Editing a minibinder against a DUF4369 domain-containing protein

A phenylalanine stands out from one strand of the target, a DUF4369 domain-containing protein from Phnomibacter ginsenosidimutans, and a helical minibinder of 90 residues closes around its ring. All structures and effects described here are computed predictions, and real binding may differ.

Target sequence: MKYILIIGLLLSCSKPTLTASDELLITSDKCFVKYSIYRIVEHPTDSLRFQASGIIDCNYSKEARHRIPVGKYLLVGETDGEIVNLSFEKHQSRFSLSI

Starting binder: MSREEYKERRREIFRETLEEILDAAIDEIAEELGISRKEAVELIINNFSKEDILELIEYYMDEERVKAHAKEILEIYLELLEEKLEEEEQ

That ring is the target's Phe50. The binder's first helix runs past it and across the strands toward target Ile55 and Phe32. The second and third helices meet the target's N-terminal stretch, and the fourth lies by target Tyr60. Each trial edits the template, meaning the best design so far, and is judged against it.

1. I21K replaces a first-helix isoleucine that packs against the target's Phe50 and Ser53. The variant is predicted to bind far more weakly and is dropped. No reliable complex emerges, so there are no new contacts to inspect. The likely trouble is a charge placed against the phenyl ring, where it would give up water without finding a partner.

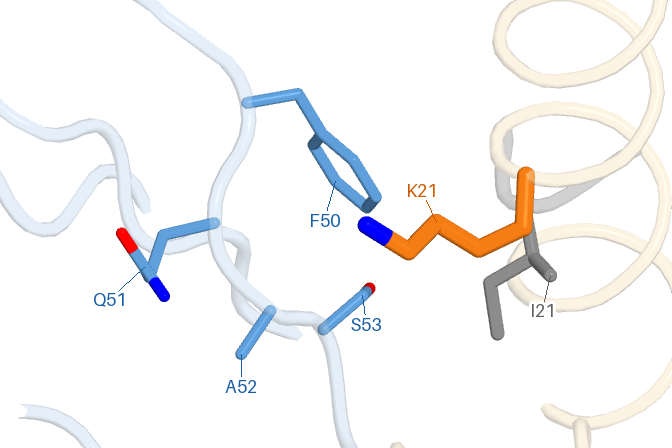
I21K laid onto the template's pose near target Phe50 and Ser53, with the old side chain gray, the new one orange and target residues blue. In every panel, a dashed line is a polar contact in that particular model; only those that persist from model to model count as bonds in the text.

2. H69F changes a fourth-helix histidine that only grazes the target's Tyr60. This edit is predicted to improve binding and enters the template. Phe69 now packs on that tyrosine, and elsewhere binder Glu20 gains a salt bridge to target Lys34 and a hydrogen bond to Ser53. The larger, less polar ring probably covers the tyrosine better.

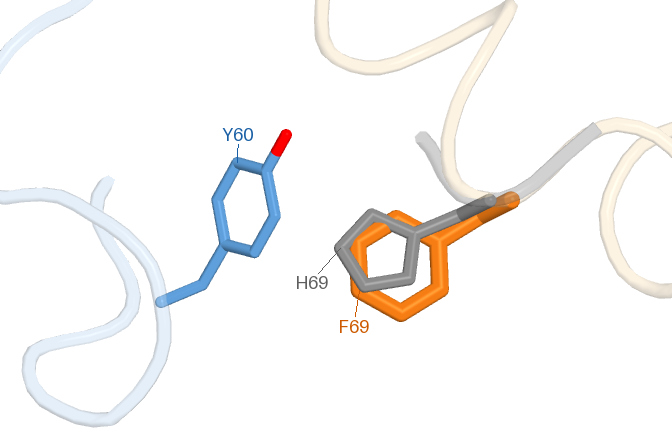
H69F beside target Tyr60.

3. R10N shortens a first-helix arginine that, in this template, just reaches the target's Asp57. Predicted binding weakens, and the arginine stays. Asn10 only brushes target Phe32 and Asp57, while binder Met1 loses Phe32, Glu20 loses Ser53, and Leu33 loses target Ile6. Arg10 forms a salt bridge with Asp57 in the starting design, so its charge may help even when the contact is loose.

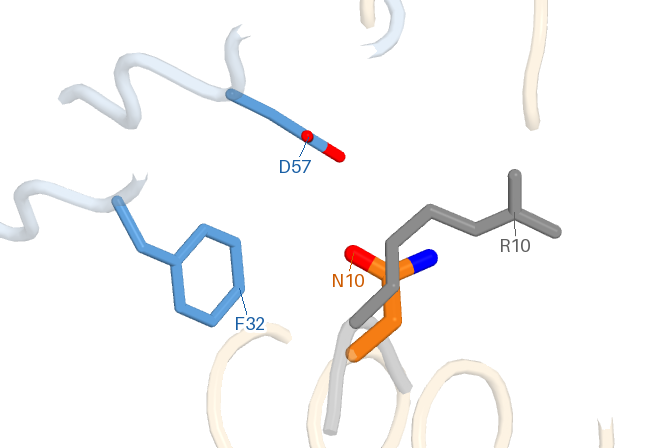
R10N near target Phe32 and Asp57.

4. L43T and L56I alter leucines in the second and third helices, which rest on the target's Ile6 and Leu10, respectively. The pair leaves predicted binding about the same and is not kept. Thr43 packs on target Tyr3 instead, and Ile56 makes only glancing contact with Ile7. The target's N-terminal stretch seems to accept different packing arrangements.

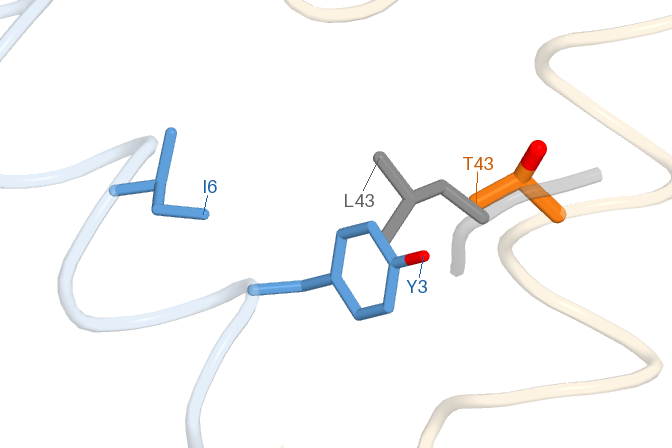
L43T with target Tyr3 and Ile6.

5. Y6I removes a first-helix tyrosine that packs on the target's Phe32, Asp57 and Asn59 and hydrogen-bonds to Asp57. The variant is predicted to bind more tightly and becomes the template. Ile6 keeps the packing on Phe32 and Asn59, and binder Arg10 now forms its salt bridge with Asp57. Binder Thr17 also reaches target Gly54, and Glu64 hydrogen-bonds to target Tyr60. Perhaps the smaller side chain leaves the aspartate more available to the arginine.

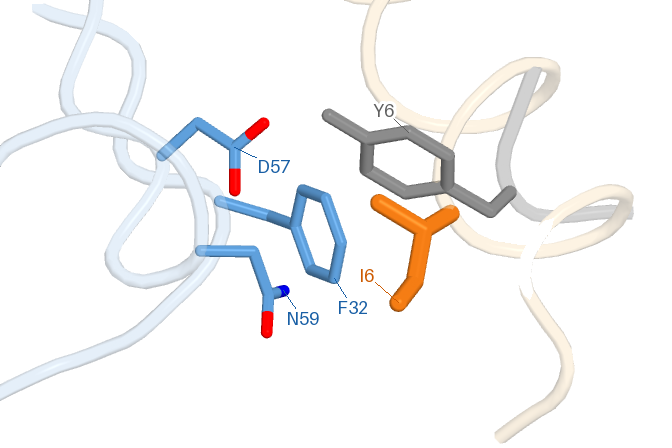
Y6I among target Phe32, Asp57 and Asn59.

6. Y59N and F69K replace two aromatic residues. Tyr59, in the third helix, packs on the target's Leu11 and Lys15 and hydrogen-bonds to the lysine, while Phe69 lies on target Tyr60. Together the edits are predicted to impair binding severely, and both are discarded. The binder has no dependable placement. Exchanging rings for polar side chains plausibly strips packing from both patches, but the damage cannot be assigned to either edit.

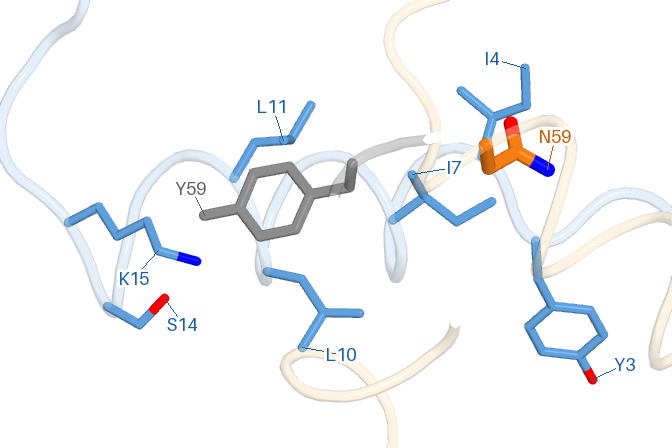
Y59N laid onto the template's pose near target Leu11 and Lys15.

7. E20Q and R65L each remove a charge. Glu20 pairs with the target's Lys34, hydrogen-bonds to Ser36, Tyr38 and Ser53, and packs on Phe50. Binder Arg65, in the fourth helix, bonds to the backbone of target Ile55 and Glu63 and lies against target Tyr60. Little changes in predicted binding, so the template stands. Gln20 keeps the hydrogen bonds and packing, and binder Glu16 picks up the salt bridge to Lys34. Leu65 packs on target Ile55 and Tyr60, which may offset the lost backbone bonds.

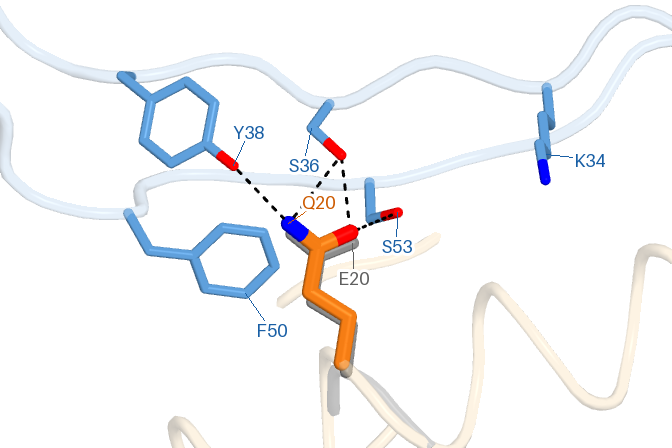
E20Q with target Lys34, Ser36, Tyr38, Phe50 and Ser53.

8. E31Q changes a first-helix glutamate with no steady target contact, and Y59W enlarges the tyrosine lying on the target's Leu11 and Lys15. The predicted effect is negligible, and neither is retained. Gln31 likewise has no steady partner, and Trp59 merely skims target Gly8, Ser12, Lys15 and Gln51. Other contacts with the N-terminal stretch reshuffle, suggesting that this region offers no snug pocket for a bigger ring.

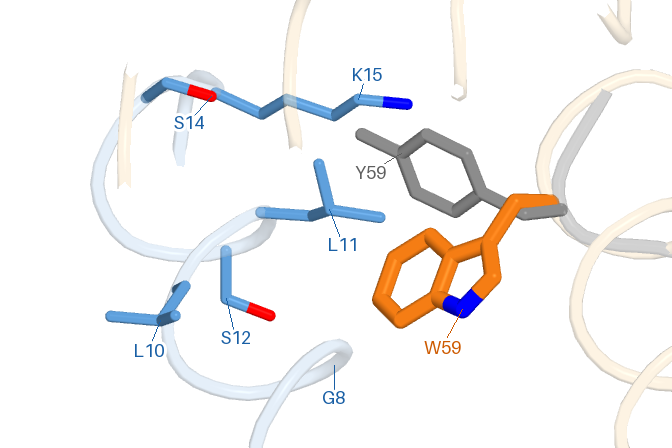
Y59W near target Gly8, Leu11, Ser12 and Lys15.

9. I13W puts a tryptophan in the first helix where isoleucine packs on the target's Phe32, Lys34 and Ile55. It is predicted to impair binding, so Ile13 remains. The indole contacts target Lys34, Ser53, Gly54 and Ile55 and hydrogen-bonds to the Gly54 backbone, but it leaves Phe32. Binder Thr17 loses Gly54, and Glu20 loses Ser53 and Lys34, although Glu16 pairs with that lysine. The bulky ring apparently gains its contacts at its neighbours' expense.

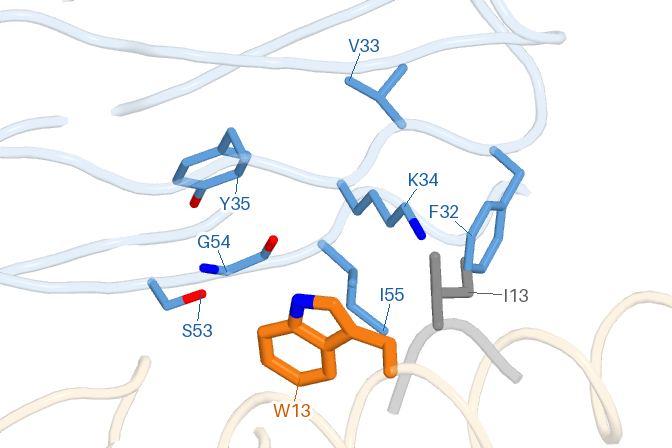
I13W among target Phe32, Lys34, Ser53, Gly54 and Ile55.

10. D62Y alters the loop between the third and fourth helices, where Asp62 packs on the target's Ala64 and Arg65 and hydrogen-bonds to that arginine's backbone. Predicted binding falls sharply, and the edit is set aside. With no trustworthy pose to examine, I can only infer that a tyrosine is too large here and cannot reproduce the aspartate's short bond to the strand.

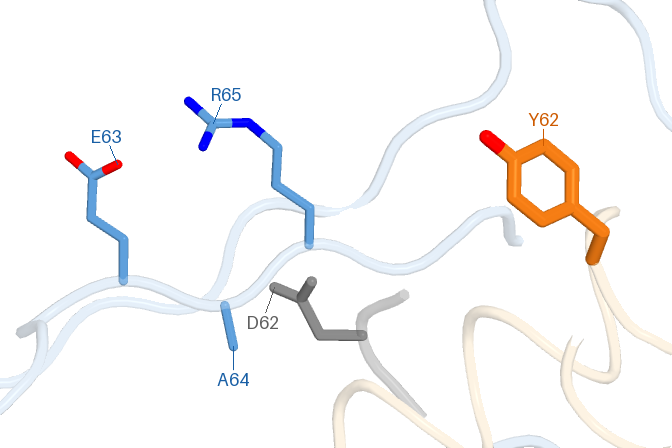
D62Y laid onto the template's pose beside target Glu63, Ala64 and Arg65.

11. F48Y adds a hydroxyl to a loop phenylalanine that packs on the target's Tyr3 and Ile7. The variant is predicted to bind about as well as the template and goes no further. Tyr48 holds no steady contact, and binder Ile29 and Asp52 also let go of the N-terminal stretch. That so much can slip without a clear cost suggests this packing contributes little.

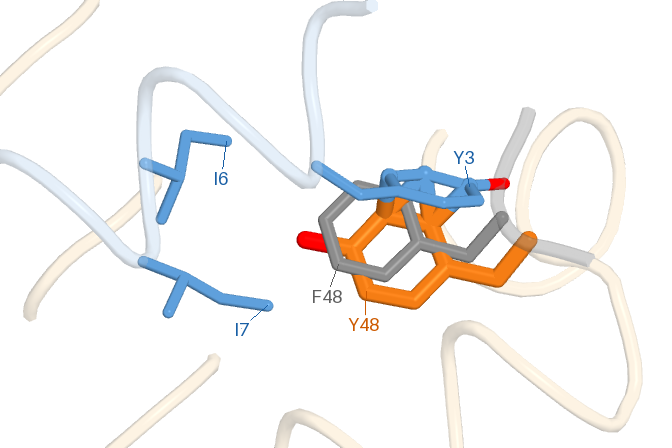
F48Y near target Tyr3, Ile6 and Ile7.

12. D62E adds one methylene to the loop aspartate that bonds to the backbone of target Arg65. Weaker binding is predicted, and Asp62 is kept. Glu62 still packs on target Ala64 and Arg65, but the hydrogen bond is gone. So are the backbone bond from binder Tyr60 to target His66 and the bond from binder Glu64 to target Tyr60. Since the charge is unchanged, and tyrosine also fared poorly, side-chain length and geometry probably matter here.

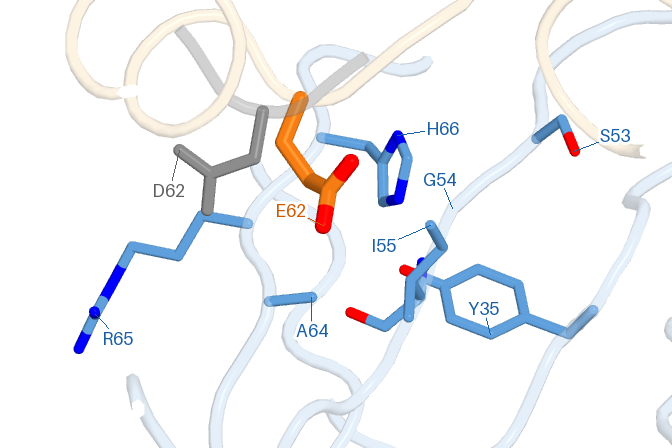
D62E beside target Ala64, Arg65 and His66.

13. I6Y restores the original tyrosine where isoleucine packs on the target's Phe32 and Asn59, and T17V replaces a first-helix threonine lying on target Ser53 and Gly54. The combination is predicted to improve binding and becomes the template. Tyr6 packs on Phe32 and hydrogen-bonds to Asp57 and to Asn59, including its backbone. Val17 extends the packing to target Lys34, whose salt bridge passes from binder Glu20 to Glu16. This design differs from that of trial 2 only by Val17, which suggests that a methyl suits this surface better than a hydroxyl. The tyrosine's own share is unclear, since removing it helped earlier.

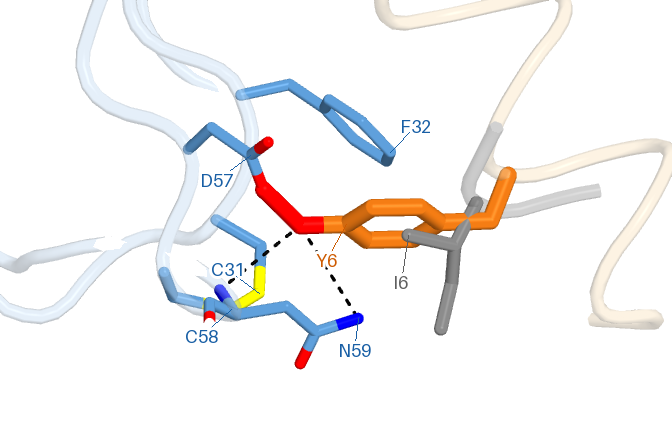
I6Y with target Phe32, Asp57 and Asn59.

14. I13D and E28Y both fall in the first helix, where Ile13 packs on the target's Phe32, Lys34 and Ile55, and Glu28 forms a salt bridge with target Arg49. The variant is predicted to bind much more weakly and is abandoned. It yields no credible complex. Burying a carboxylate between nonpolar side chains should be costly, but the Arg49 partner is removed too, and the two effects cannot be separated.

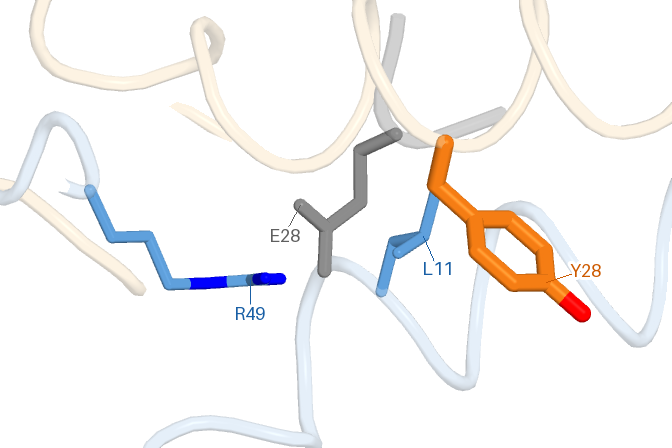
E28Y laid onto the template's pose near target Leu11 and Arg49.

15. L33Q changes a leucine late in the first helix that has no steady target contact in this template. Predicted binding holds level, and the leucine stays. Gln33 packs on the target's Ile6, apparently too marginal a contact to matter.

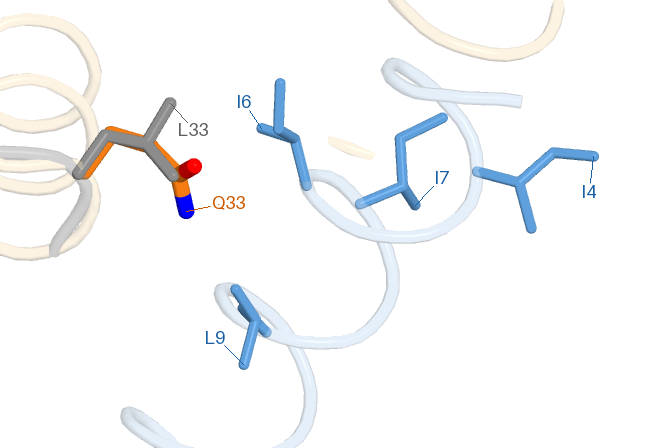
L33Q near target Ile4, Ile6, Ile7 and Leu9.

16. N47A trims a second-helix asparagine that packs on the target's Leu5, and D52E lengthens a third-helix aspartate with no steady partner. They make no appreciable difference to predicted binding and are left out. Ala47 packs on target Tyr3, and Glu52 grazes Ile4. Once more, partners along the N-terminal stretch seem interchangeable.

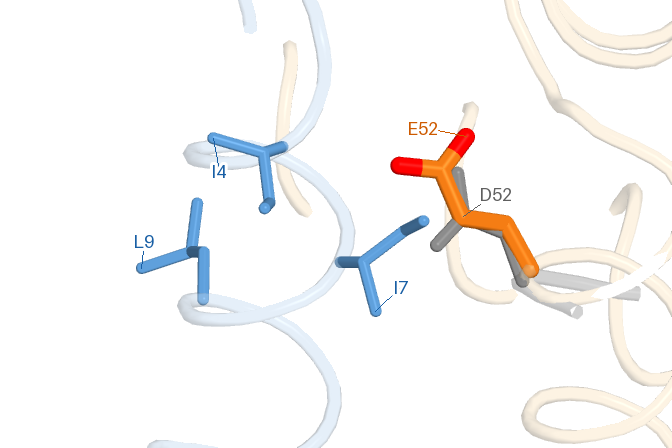
D52E near target Ile4, Ile7 and Leu9.

17. E20R reverses the charge of the glutamate that hydrogen-bonds to the target's Ser36 and Tyr38 and packs on Phe50. It comes with E64D, which shortens a fourth-helix residue in faint contact with target Tyr60. Binding is predicted to be essentially unchanged, so the template stands. Arg20 loses Ser36 but keeps Tyr38 and Phe50, and Asp64 remains at the fringe of the tyrosine. As with glutamine, a long polar side chain seems sufficient at position 20, whatever its charge.

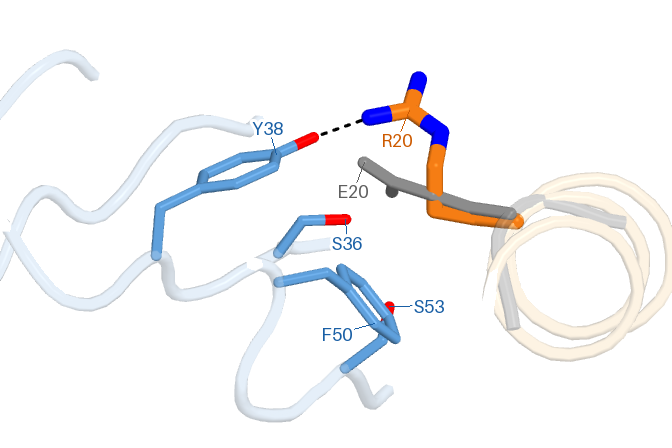
E20R with target Ser36, Tyr38, Phe50 and Ser53.

18. E55Q neutralizes a third-helix glutamate that makes no steady contact with the target. The edit is neutral for predicted binding and is not adopted. Gln55 finds no lasting partner either, as one would expect outside the interface.

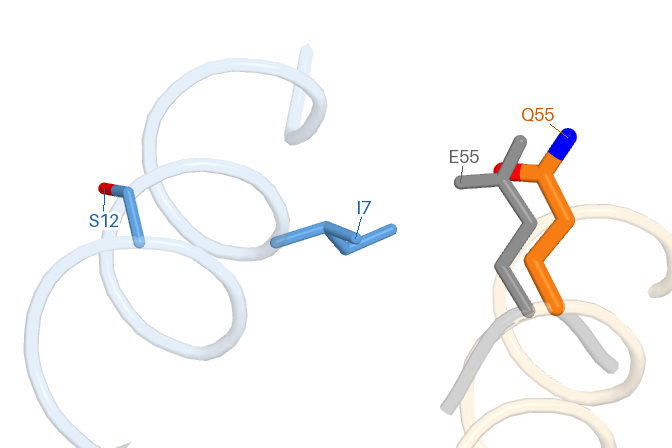
E55Q near target Ile7 and Ser12.

The best design is that of trial 13, which differs from the start only by T17V and H69F. It is predicted to bind far more tightly than the starting binder, and its interface is modelled with confidence.

Final binder: MSREEYKERRREIFREVLEEILDAAIDEIAEELGISRKEAVELIINNFSKEDILELIEYYMDEERVKAFAKEILEIYLELLEEKLEEEEQ

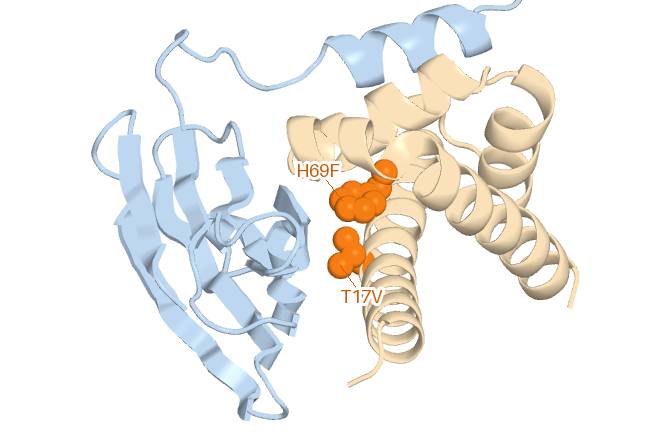
The final complex, with the target pale blue, the binder pale orange and the side chains that differ from the start as orange spheres.

The predictions favor a first helix that lays compact nonpolar side chains across the target's strands: Ile13 by Phe32 and Ile55, Val17 over Ser53 and Gly54, and Ile21 against Phe50. They favor phenylalanine at binder position 69 to cover target Tyr60, and specifically aspartate at 62 to bond to the backbone of target Arg65. Binder Tyr60 adds packing on Phe50 and backbone bonds to target Ser53 and His66, though it was never edited.

At the edges, the predictions favor keeping binder Arg10 near target Asp57. Position 6 can meet Phe32 with isoleucine or tyrosine, and position 20 appears to accept various long polar residues that reach Tyr38. They argue against a charge at 21, extra bulk at 13, anything longer at 62, and the polar or charged replacements tried in pairs at 13 and 28 or 59 and 69. Adjusting the shifting contacts with the target's N-terminal stretch brings no predicted gain.